Designing a small helical binder for a bacterial YwbE family protein

A serine sits on a surface loop of this bacterial YwbE family protein, and both of the helices that form the binder's contact face reach toward it. The binder is an 89-residue miniprotein, and we follow it as substitutions are tried on the best design so far, the incumbent. Every structure and outcome here comes from computer prediction, with nothing measured at the bench.

The target sequence: MNGQNRNDIKIGGEVEIVLKQDQRTGKLTSGEVKDILTSSSFHPRGIKVRLVDGQVGRVQRVGISDGFGGLKIRQINEREL

The starting binder: MSILEMARRVVRLMKEGASPEELIRKLRELEFRLAFSRDKSKVSEEEESFERMNRYIQENPSRFSPEEHKELARLVEMADMLVEDLEAQ

The two are predicted to dock like this:
């Protein structure tokens, strides 16, 4: 996921962001989301977040470890059964 | 008034309970000023103000109609993007 949709980003989720100093290179920084700073549901440059280590940047990738696979397994059991 | 002072004034007006119309007007003034600015020296200091504005919008949904909330969020993000453009020059 490309980080443009606020709904794909969770507090505590793992993301890769681009920092202001890395915008020209596109270097990505991994971390855990502490705060979601963009109020709009969509941002063409990526939702701005603060990581737990204090770094701020725009999300370019959302980690699969957001629990979707694990939650889907539990929800499939509940919904299918 | 400097861009930093304009941004800090919007945060102060939010804390003082200013009307959505006044907040929108002040954010449009800030956006206009940023569109013509070449001053990059204040970028990091302005980011804190934009964070506070966004937090206020997110934490006070009852103060705004859905349309006002959307416009406020749009204006804050437009100002933030204009600041990013100044940094990239």
């Amino acid at each position: 996921m490309n980080g443009q949709n606020r709904n794909d980003i969770k507090i505590g989720g793992e993301v890769e962001i681009v920092l202001k100093q890395d915008q020209r290179t596109g270097k990505l920084t991994s971390g855990e989301v502490k705060d979601i700073l963009t109020s709009s549901s969509f941002h063409p440059r990526g939702i701005k977040v603060r990581l737990v280590d204090g770094q701020v940047g725009r999300v370019q990738r959302v980690g699969i470890s957001d629990g979707f696979g694990g939650l889907k397994i539990r929800q499939i059991n509940e919904r299918e059964l | 008034m400097s861009i930093l002072e304009m941004a800090r004034r919007v945060v102060r007006l939010m804390k003082e309970g200013a009307s959505p119309e006044e907040l929108i007007r002040k954010l449009r003034e800030l956006e206009f000023r940023l569109a013509f600015s070449r001053d990059k020296s204040k970028v990091s200091e302005e980011e804190e103000s934009f964070e506070r504005m966004n937090r206020y919008i997110q934490e006070n949904p009852s103060r705004f109609s859905p349309e006002e909330h959307k416009e406020l969020a749009r204006l804050v993000e437009m100002a933030d993007m204009l600041v990013e453009d100044l940094e990239a020059q």

That serine is the target's S39. From helix 3 of the binder, N54 and Q58 hydrogen bond to it, while A73 on helix 4 rests against it. Farther along helix 4, the acidic D80, E84 and D85 face a basic patch made of the target's R45, K48 and R58.

1. Changing R to M at position 55, in helix 3, is predicted to boost binding. The arginine forms a salt bridge with the target's D35, but it also sits close to the positive charge of the target's R50. Methionine is neutral and lies against the target's D35 and L37. Relief from repulsion, together with nonpolar contact at the leucine, probably outweighs both the salt bridge and a lost hydrogen bond from binder Q58 to target S39. This variant becomes the incumbent.

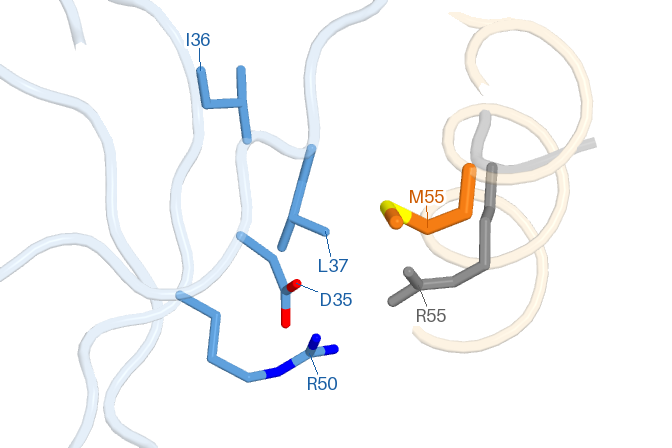
R to M at position 55 beside the target's D35, I36, L37 and R50, with the old side chain gray, the new one orange and target residues blue. Each close-up shows one of several predicted models, with close polar atoms joined by dashes; the text counts only contacts that most of the models share.

2. Together, E to D at position 51 and H to Y at position 69 are expected to enhance affinity. On helix 3, the shorter acid keeps its contact with the target's L37 and switches its salt bridge from R50 to K48. On helix 4, the tyrosine only grazes the target's S39, as the histidine does. Binder Q58 also regains its hydrogen bond to S39. The two substitutions arrive together, so neither can claim the gain alone, and both are carried forward.

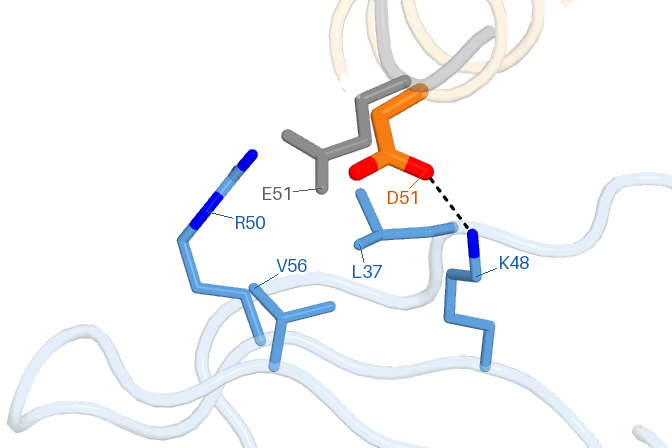
E to D at position 51 with the target's L37, K48, R50 and V56, the old binder overlaid on the new pose.

3. Substituting E to D at position 77, in helix 4, is predicted to boost binding. The glutamate leans on the target's H43. The aspartate instead settles against T38 and hydrogen bonds to the backbone of S39 and S40, as well as to the S40 side chain. With the charge unchanged, reach is the likely explanation: a side chain one carbon shorter seems to put the carboxylate where the loop can donate hydrogen bonds to it. Binder Q58 gives up its packing against S39, and D77 joins the incumbent.

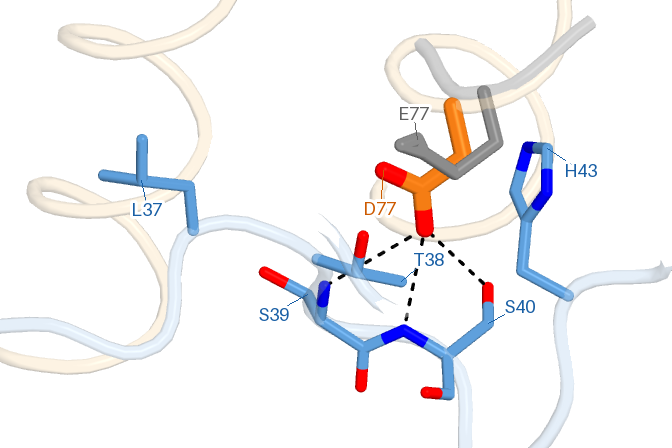
E to D at position 77 with the target's L37, T38, S39, S40 and H43.

4. With M to E at position 81, in helix 4, affinity is expected to fall sharply. The methionine lies against the target's H43 and R45. The glutamate keeps that packing and adds a salt bridge and a backbone hydrogen bond to R45, so the contacts alone do not explain the loss. One possibility is that this partly covered spot suits a nonpolar chain, and that stripping water from a charged group costs more than the new bonds repay. M81 stays.

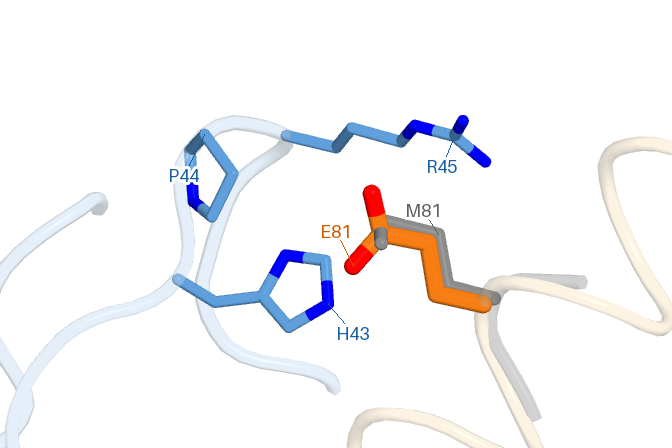
M to E at position 81 with the target's H43, P44 and R45.

5. A change of Y to K at position 69 is predicted to diminish binding greatly. The tyrosine makes only glancing contact with the target's S39, and the lysine has no stable contact with the target at all. The effect spreads to helix 3, where I57 stops packing against S39 and Q58 loses its hydrogen bond to it. The ring may help hold these binder neighbors in position, which a flexible, charged chain would do poorly. The incumbent keeps Y69.

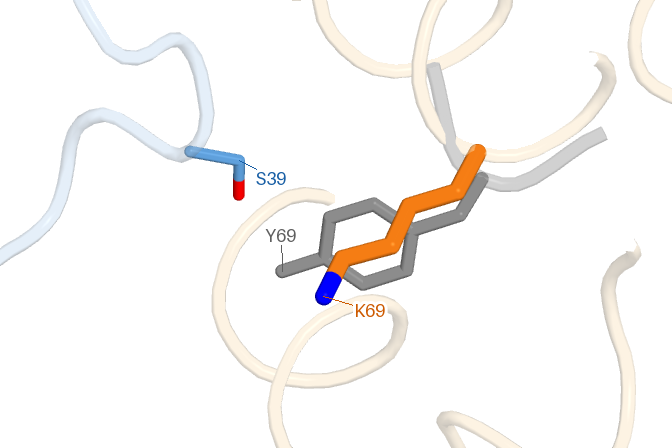
Y to K at position 69 with the target's S39.

6. Swapping E to M at position 45, in helix 3, leaves predicted binding essentially unchanged. Neither side chain holds a lasting contact with the target, which probably explains why exchanging a charge for a nonpolar group matters so little here. The incumbent stands.

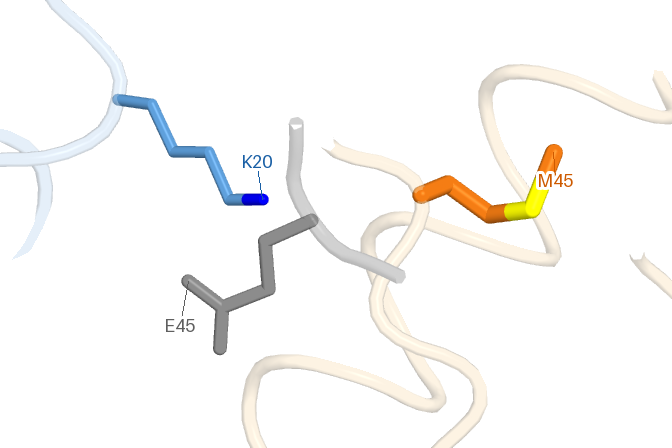
E to M at position 45 with the target's K20.

7. For D to P at position 77, the expectation is a severe reduction in affinity. The model cannot place this variant on the target with confidence, so its contacts are unknown. Proline has no way to reproduce the aspartate's hydrogen bonds to the target's S39 and S40, and it lacks the backbone NH that helps hold a helix together. Lost bonds and a distorted helix 4 could both contribute. D77 remains.

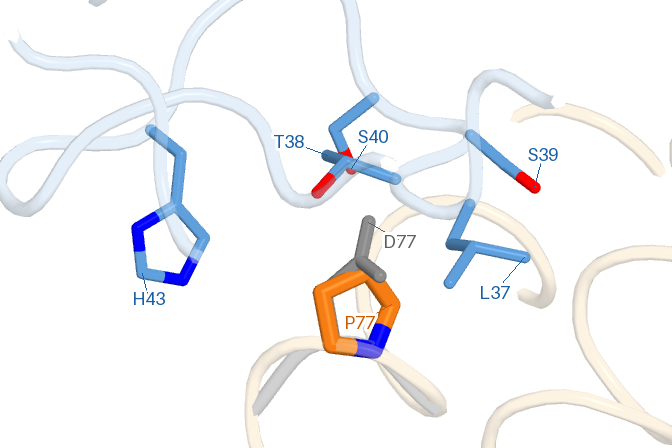
D to P at position 77 with the target's L37, T38, S39, S40 and H43, the variant overlaid on the earlier design's pose.

8. Going from E to R at position 84, in helix 4, is predicted to diminish binding. The glutamate forms a salt bridge with the target's R58, whereas the arginine loses that partner and rests against the target's K20. A positive side chain is probably a poor match for a surface already rich in arginine and lysine. The substitution is dropped.

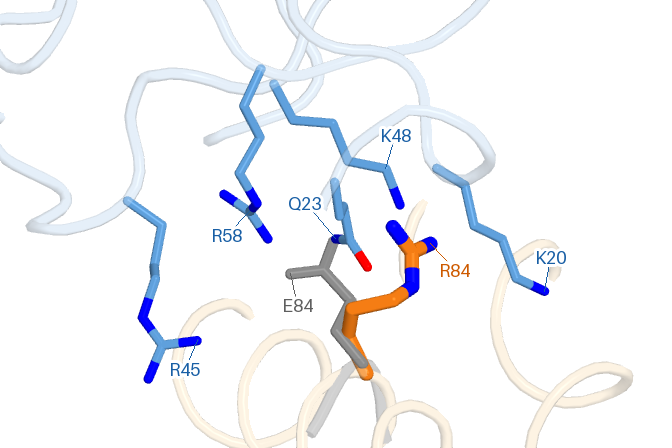
E to R at position 84 with the target's K20, Q23, R45, K48 and R58.

9. Combining M to K at position 81 with D to E at position 85, both in helix 4, is expected to reduce affinity. The lysine still packs against the target's H43 but trades R45 for P44. The longer acid at 85 merely brushes R45, where the aspartate makes a salt bridge, and binder N54 loses a backbone hydrogen bond to the target's S39. Both substitutions loosen the hold on R45, a plausible cause, though their shares cannot be separated. Neither is kept.

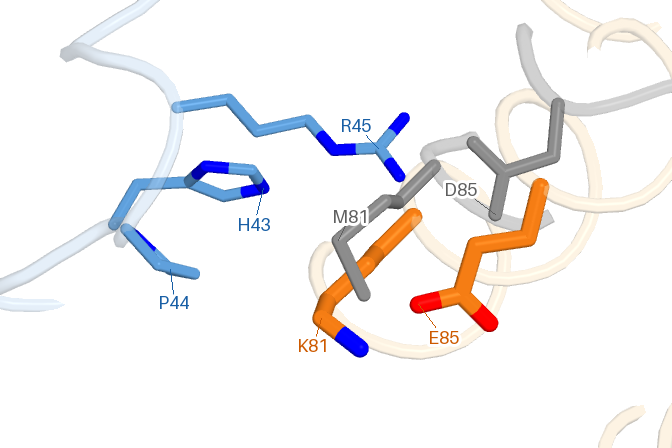
M to K at position 81 and D to E at position 85 with the target's H43, P44 and R45.

10. Predicted binding diminishes with R to T at position 74, in helix 4. Both side chains only skim the target's S40, and binder E47 even gains a salt bridge with the target's K48, so the contacts offer no clear reason. Threonine is less comfortable in a helix than arginine, which might matter so close to A73 and D77. R74 stays.

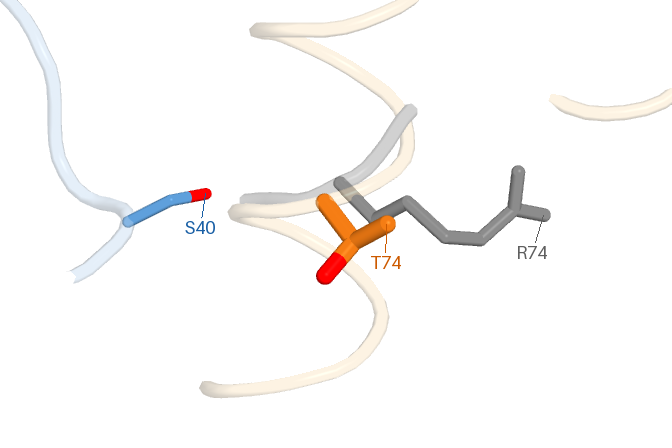
R to T at position 74 with the target's S40.

11. Changing I to H at position 57, in helix 3, is expected to reduce affinity drastically. The isoleucine packs against the target's S39, while the histidine variant yields no reliable model of the complex. A flat, polar ring may be unable to fill the space of a branched hydrocarbon, although without a trustworthy structure this is conjecture. The incumbent keeps I57.

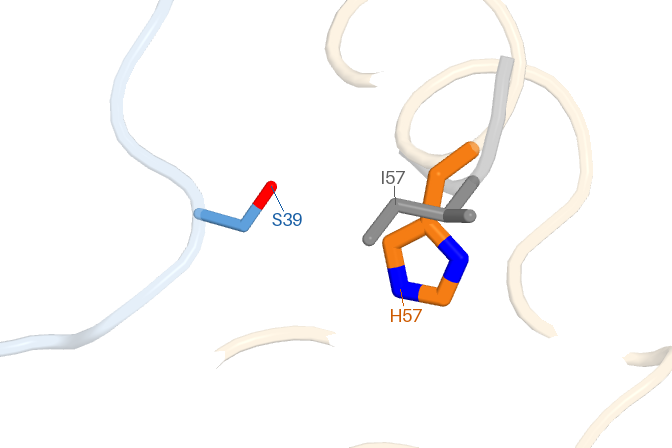
I to H at position 57 with the target's S39.

12. The substitution A to M at position 73, in helix 4, is predicted to diminish binding severely. Alanine's methyl group sits directly against the target's S39, and with methionine there the binder has no convincing placement on the target. The likeliest reading is a lack of room, with the longer chain keeping helix 4 from approaching the loop. A73 is retained.

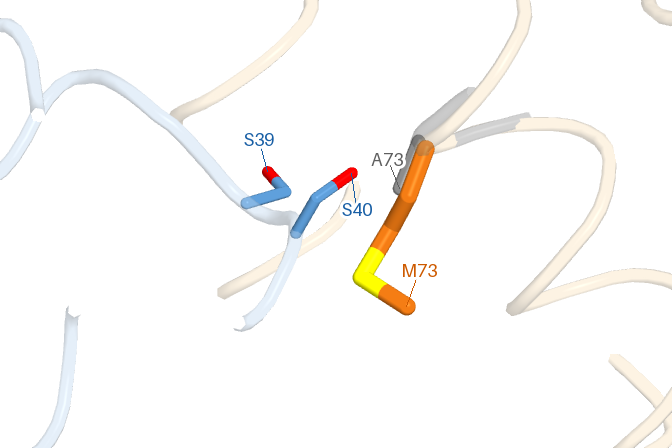
A to M at position 73 with the target's S39 and S40.

13. With I to F at position 57, expected affinity drops steeply. The isoleucine's packing against the target's S39 shrinks to a light touch, and binder Q58 loses its hydrogen bond to the same serine. Since phenylalanine is thoroughly nonpolar, polarity alone cannot account for the trouble at this position. Read alongside the histidine variant, the result suggests that shape matters and that a ring fits badly. I57 stays.

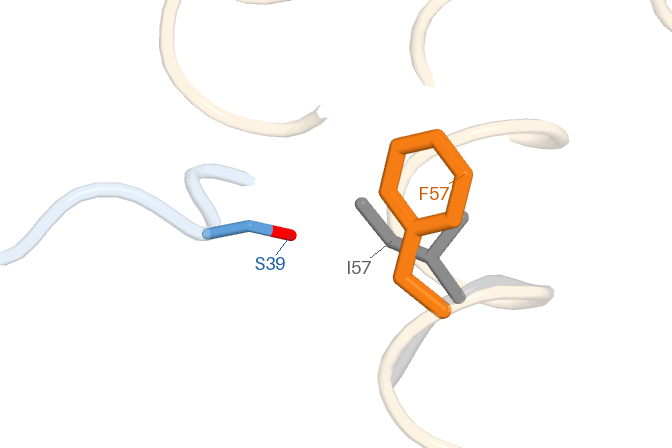
I to F at position 57 with the target's S39.

14. A change of Y to S at position 69 is predicted to diminish binding by a wide margin. The serine loses the tyrosine's faint contact with the target's S39, and binder I57 again comes away from that residue. A small neutral side chain and a long charged one thus have a similar effect, which points to the missing ring as the common cause and supports a bracing role for the tyrosine. Y69 is kept.

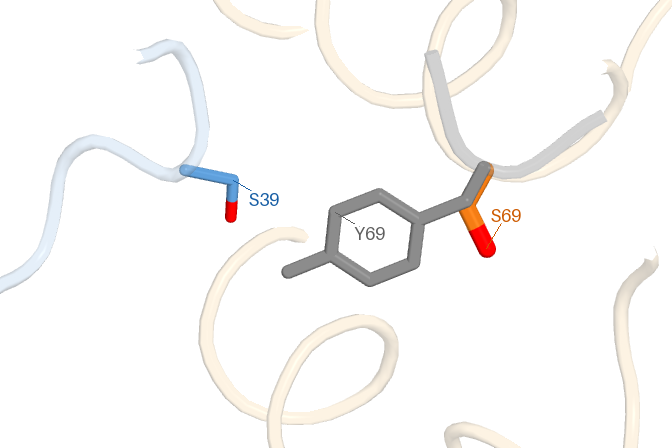
Y to S at position 69 with the target's S39.

15. Taken together, K to R at position 26, D to N at position 80 and A to L at position 88 are expected to enhance affinity. Position 26, in helix 2, has no steady contact with the target in either form. In helix 4, N80 gives up the aspartate's salt bridges with the target's K48 and R58 and only brushes them, while L88 grazes the target's Q23 in addition to R24. Elsewhere, binder S44 gains a hydrogen bond to the target's K20, and binder D51 now packs against K48. Removing one acid may let K48 settle against the other, but no substitution is tested alone. All three enter the incumbent.

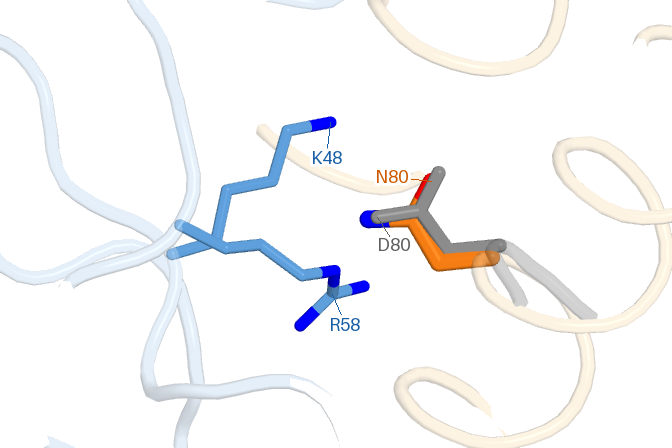
D to N at position 80 with the target's K48 and R58.

16. Tried on this new incumbent, M to E at position 81 is predicted to diminish binding, though less heavily than before. The glutamate again keeps the packing against the target's H43 and R45 and adds a salt bridge to R45, while binder A73 loses a backbone hydrogen bond to the target's S40. A loss in both backgrounds strengthens the inference that this spot prefers a nonpolar chain, even with an opposite charge on offer. M81 remains.

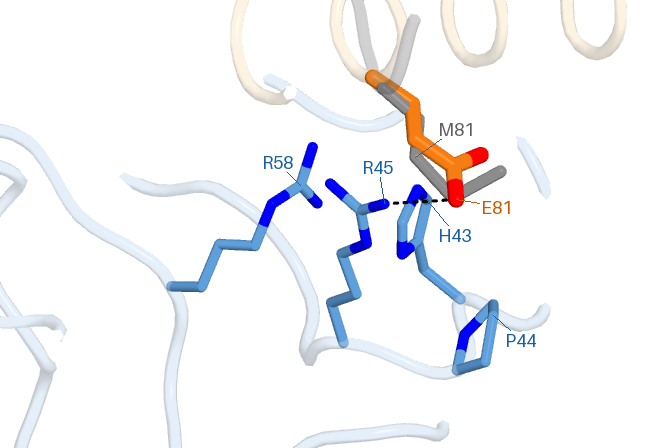
M to E at position 81 with the target's H43, P44, R45 and R58.

17. A variant with R to E at position 52, I to L at position 57 and V to A at position 76 is expected to reduce affinity. Positions 52, in helix 3, and 76, in helix 4, make no persistent target contact before or after. The leucine only skims the target's S39, although binder N54 gains a hydrogen bond to that residue's backbone. Looser packing would fit the other results at position 57, but the accompanying substitutions could also be responsible. None is carried forward.

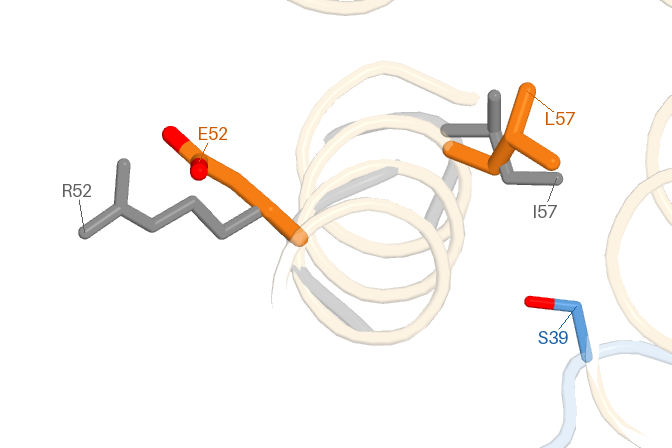
I to L at position 57 and R to E at position 52 with the target's S39.

18. Substituting D to Y at position 85 is predicted to diminish binding. The aspartate's salt bridge with the target's R45 gives way to a marginal contact from the tyrosine. The variant carrying glutamate here also loses that bridge, so the position appears to suit an acid of aspartate's length. D85 stays.

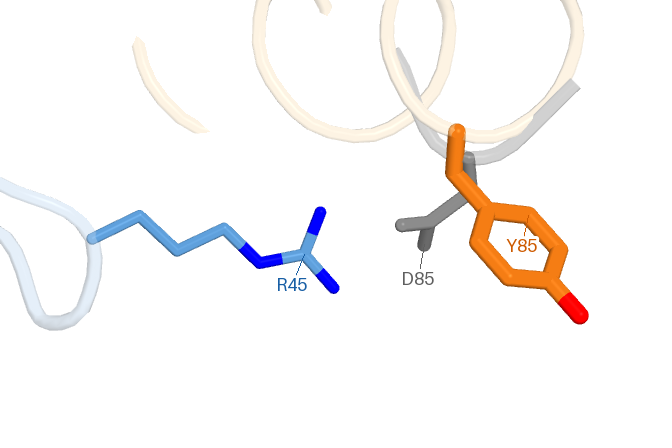
D to Y at position 85 with the target's R45.

The best design overall is the one from variant 15, which carries R26, D51, M55, Y69, D77, N80 and L88. It is predicted to bind far better than the starting design, and its interface is modelled with confidence.

The final binder: MSILEMARRVVRLMKEGASPEELIRRLRELEFRLAFSRDKSKVSEEEESFDRMNMYIQENPSRFSPEEYKELARLVDMANMLVEDLELQ

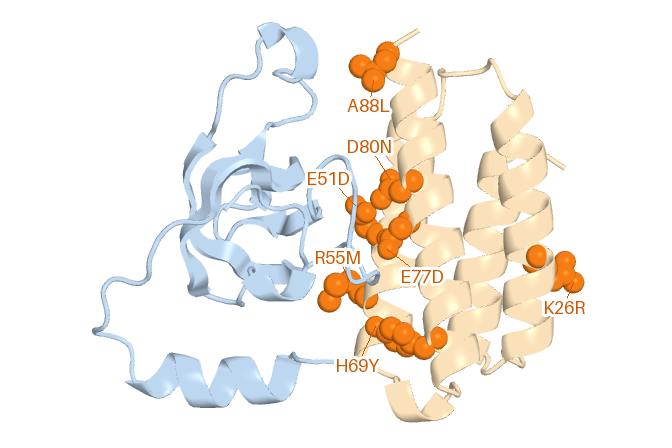
The whole final complex, with the target pale blue, the binder pale orange and the side chains that differ from the start as orange spheres.

Above all, the predictions favor a close fit around the target's loop from L37 to S40. On the binder, that means a small alanine at 73, a branched isoleucine at 57 and a short acid at 77 to accept the loop's hydrogen bonds. The amides of N54 and Q58 add hydrogen bonds of their own, though neither is varied here. Tyrosine is favored at 69, where it may brace its neighbors and, in the final model, packs against the target's L81.

Beside the loop, the predictions favor methionine at binder position 55, against the target's D35 and L37, and at 81, against H43 and R45. Acids suit the target's basic residues in particular places: in the final model, binder D51 pairs with K48, E84 with R45 and R58, D85 with R45, and E47 and E87 with K20. More negative charge is not automatically better, since the best design has a neutral residue at 80 and glutamate is disfavored at 81.

The changes that the predictions argue against are bulk at 73, rings at 57, proline at 77, threonine at 74, loss of the ring at 69 or of the aspartate at 85, and positive charge at 55 or 84, where the target presents arginines of its own.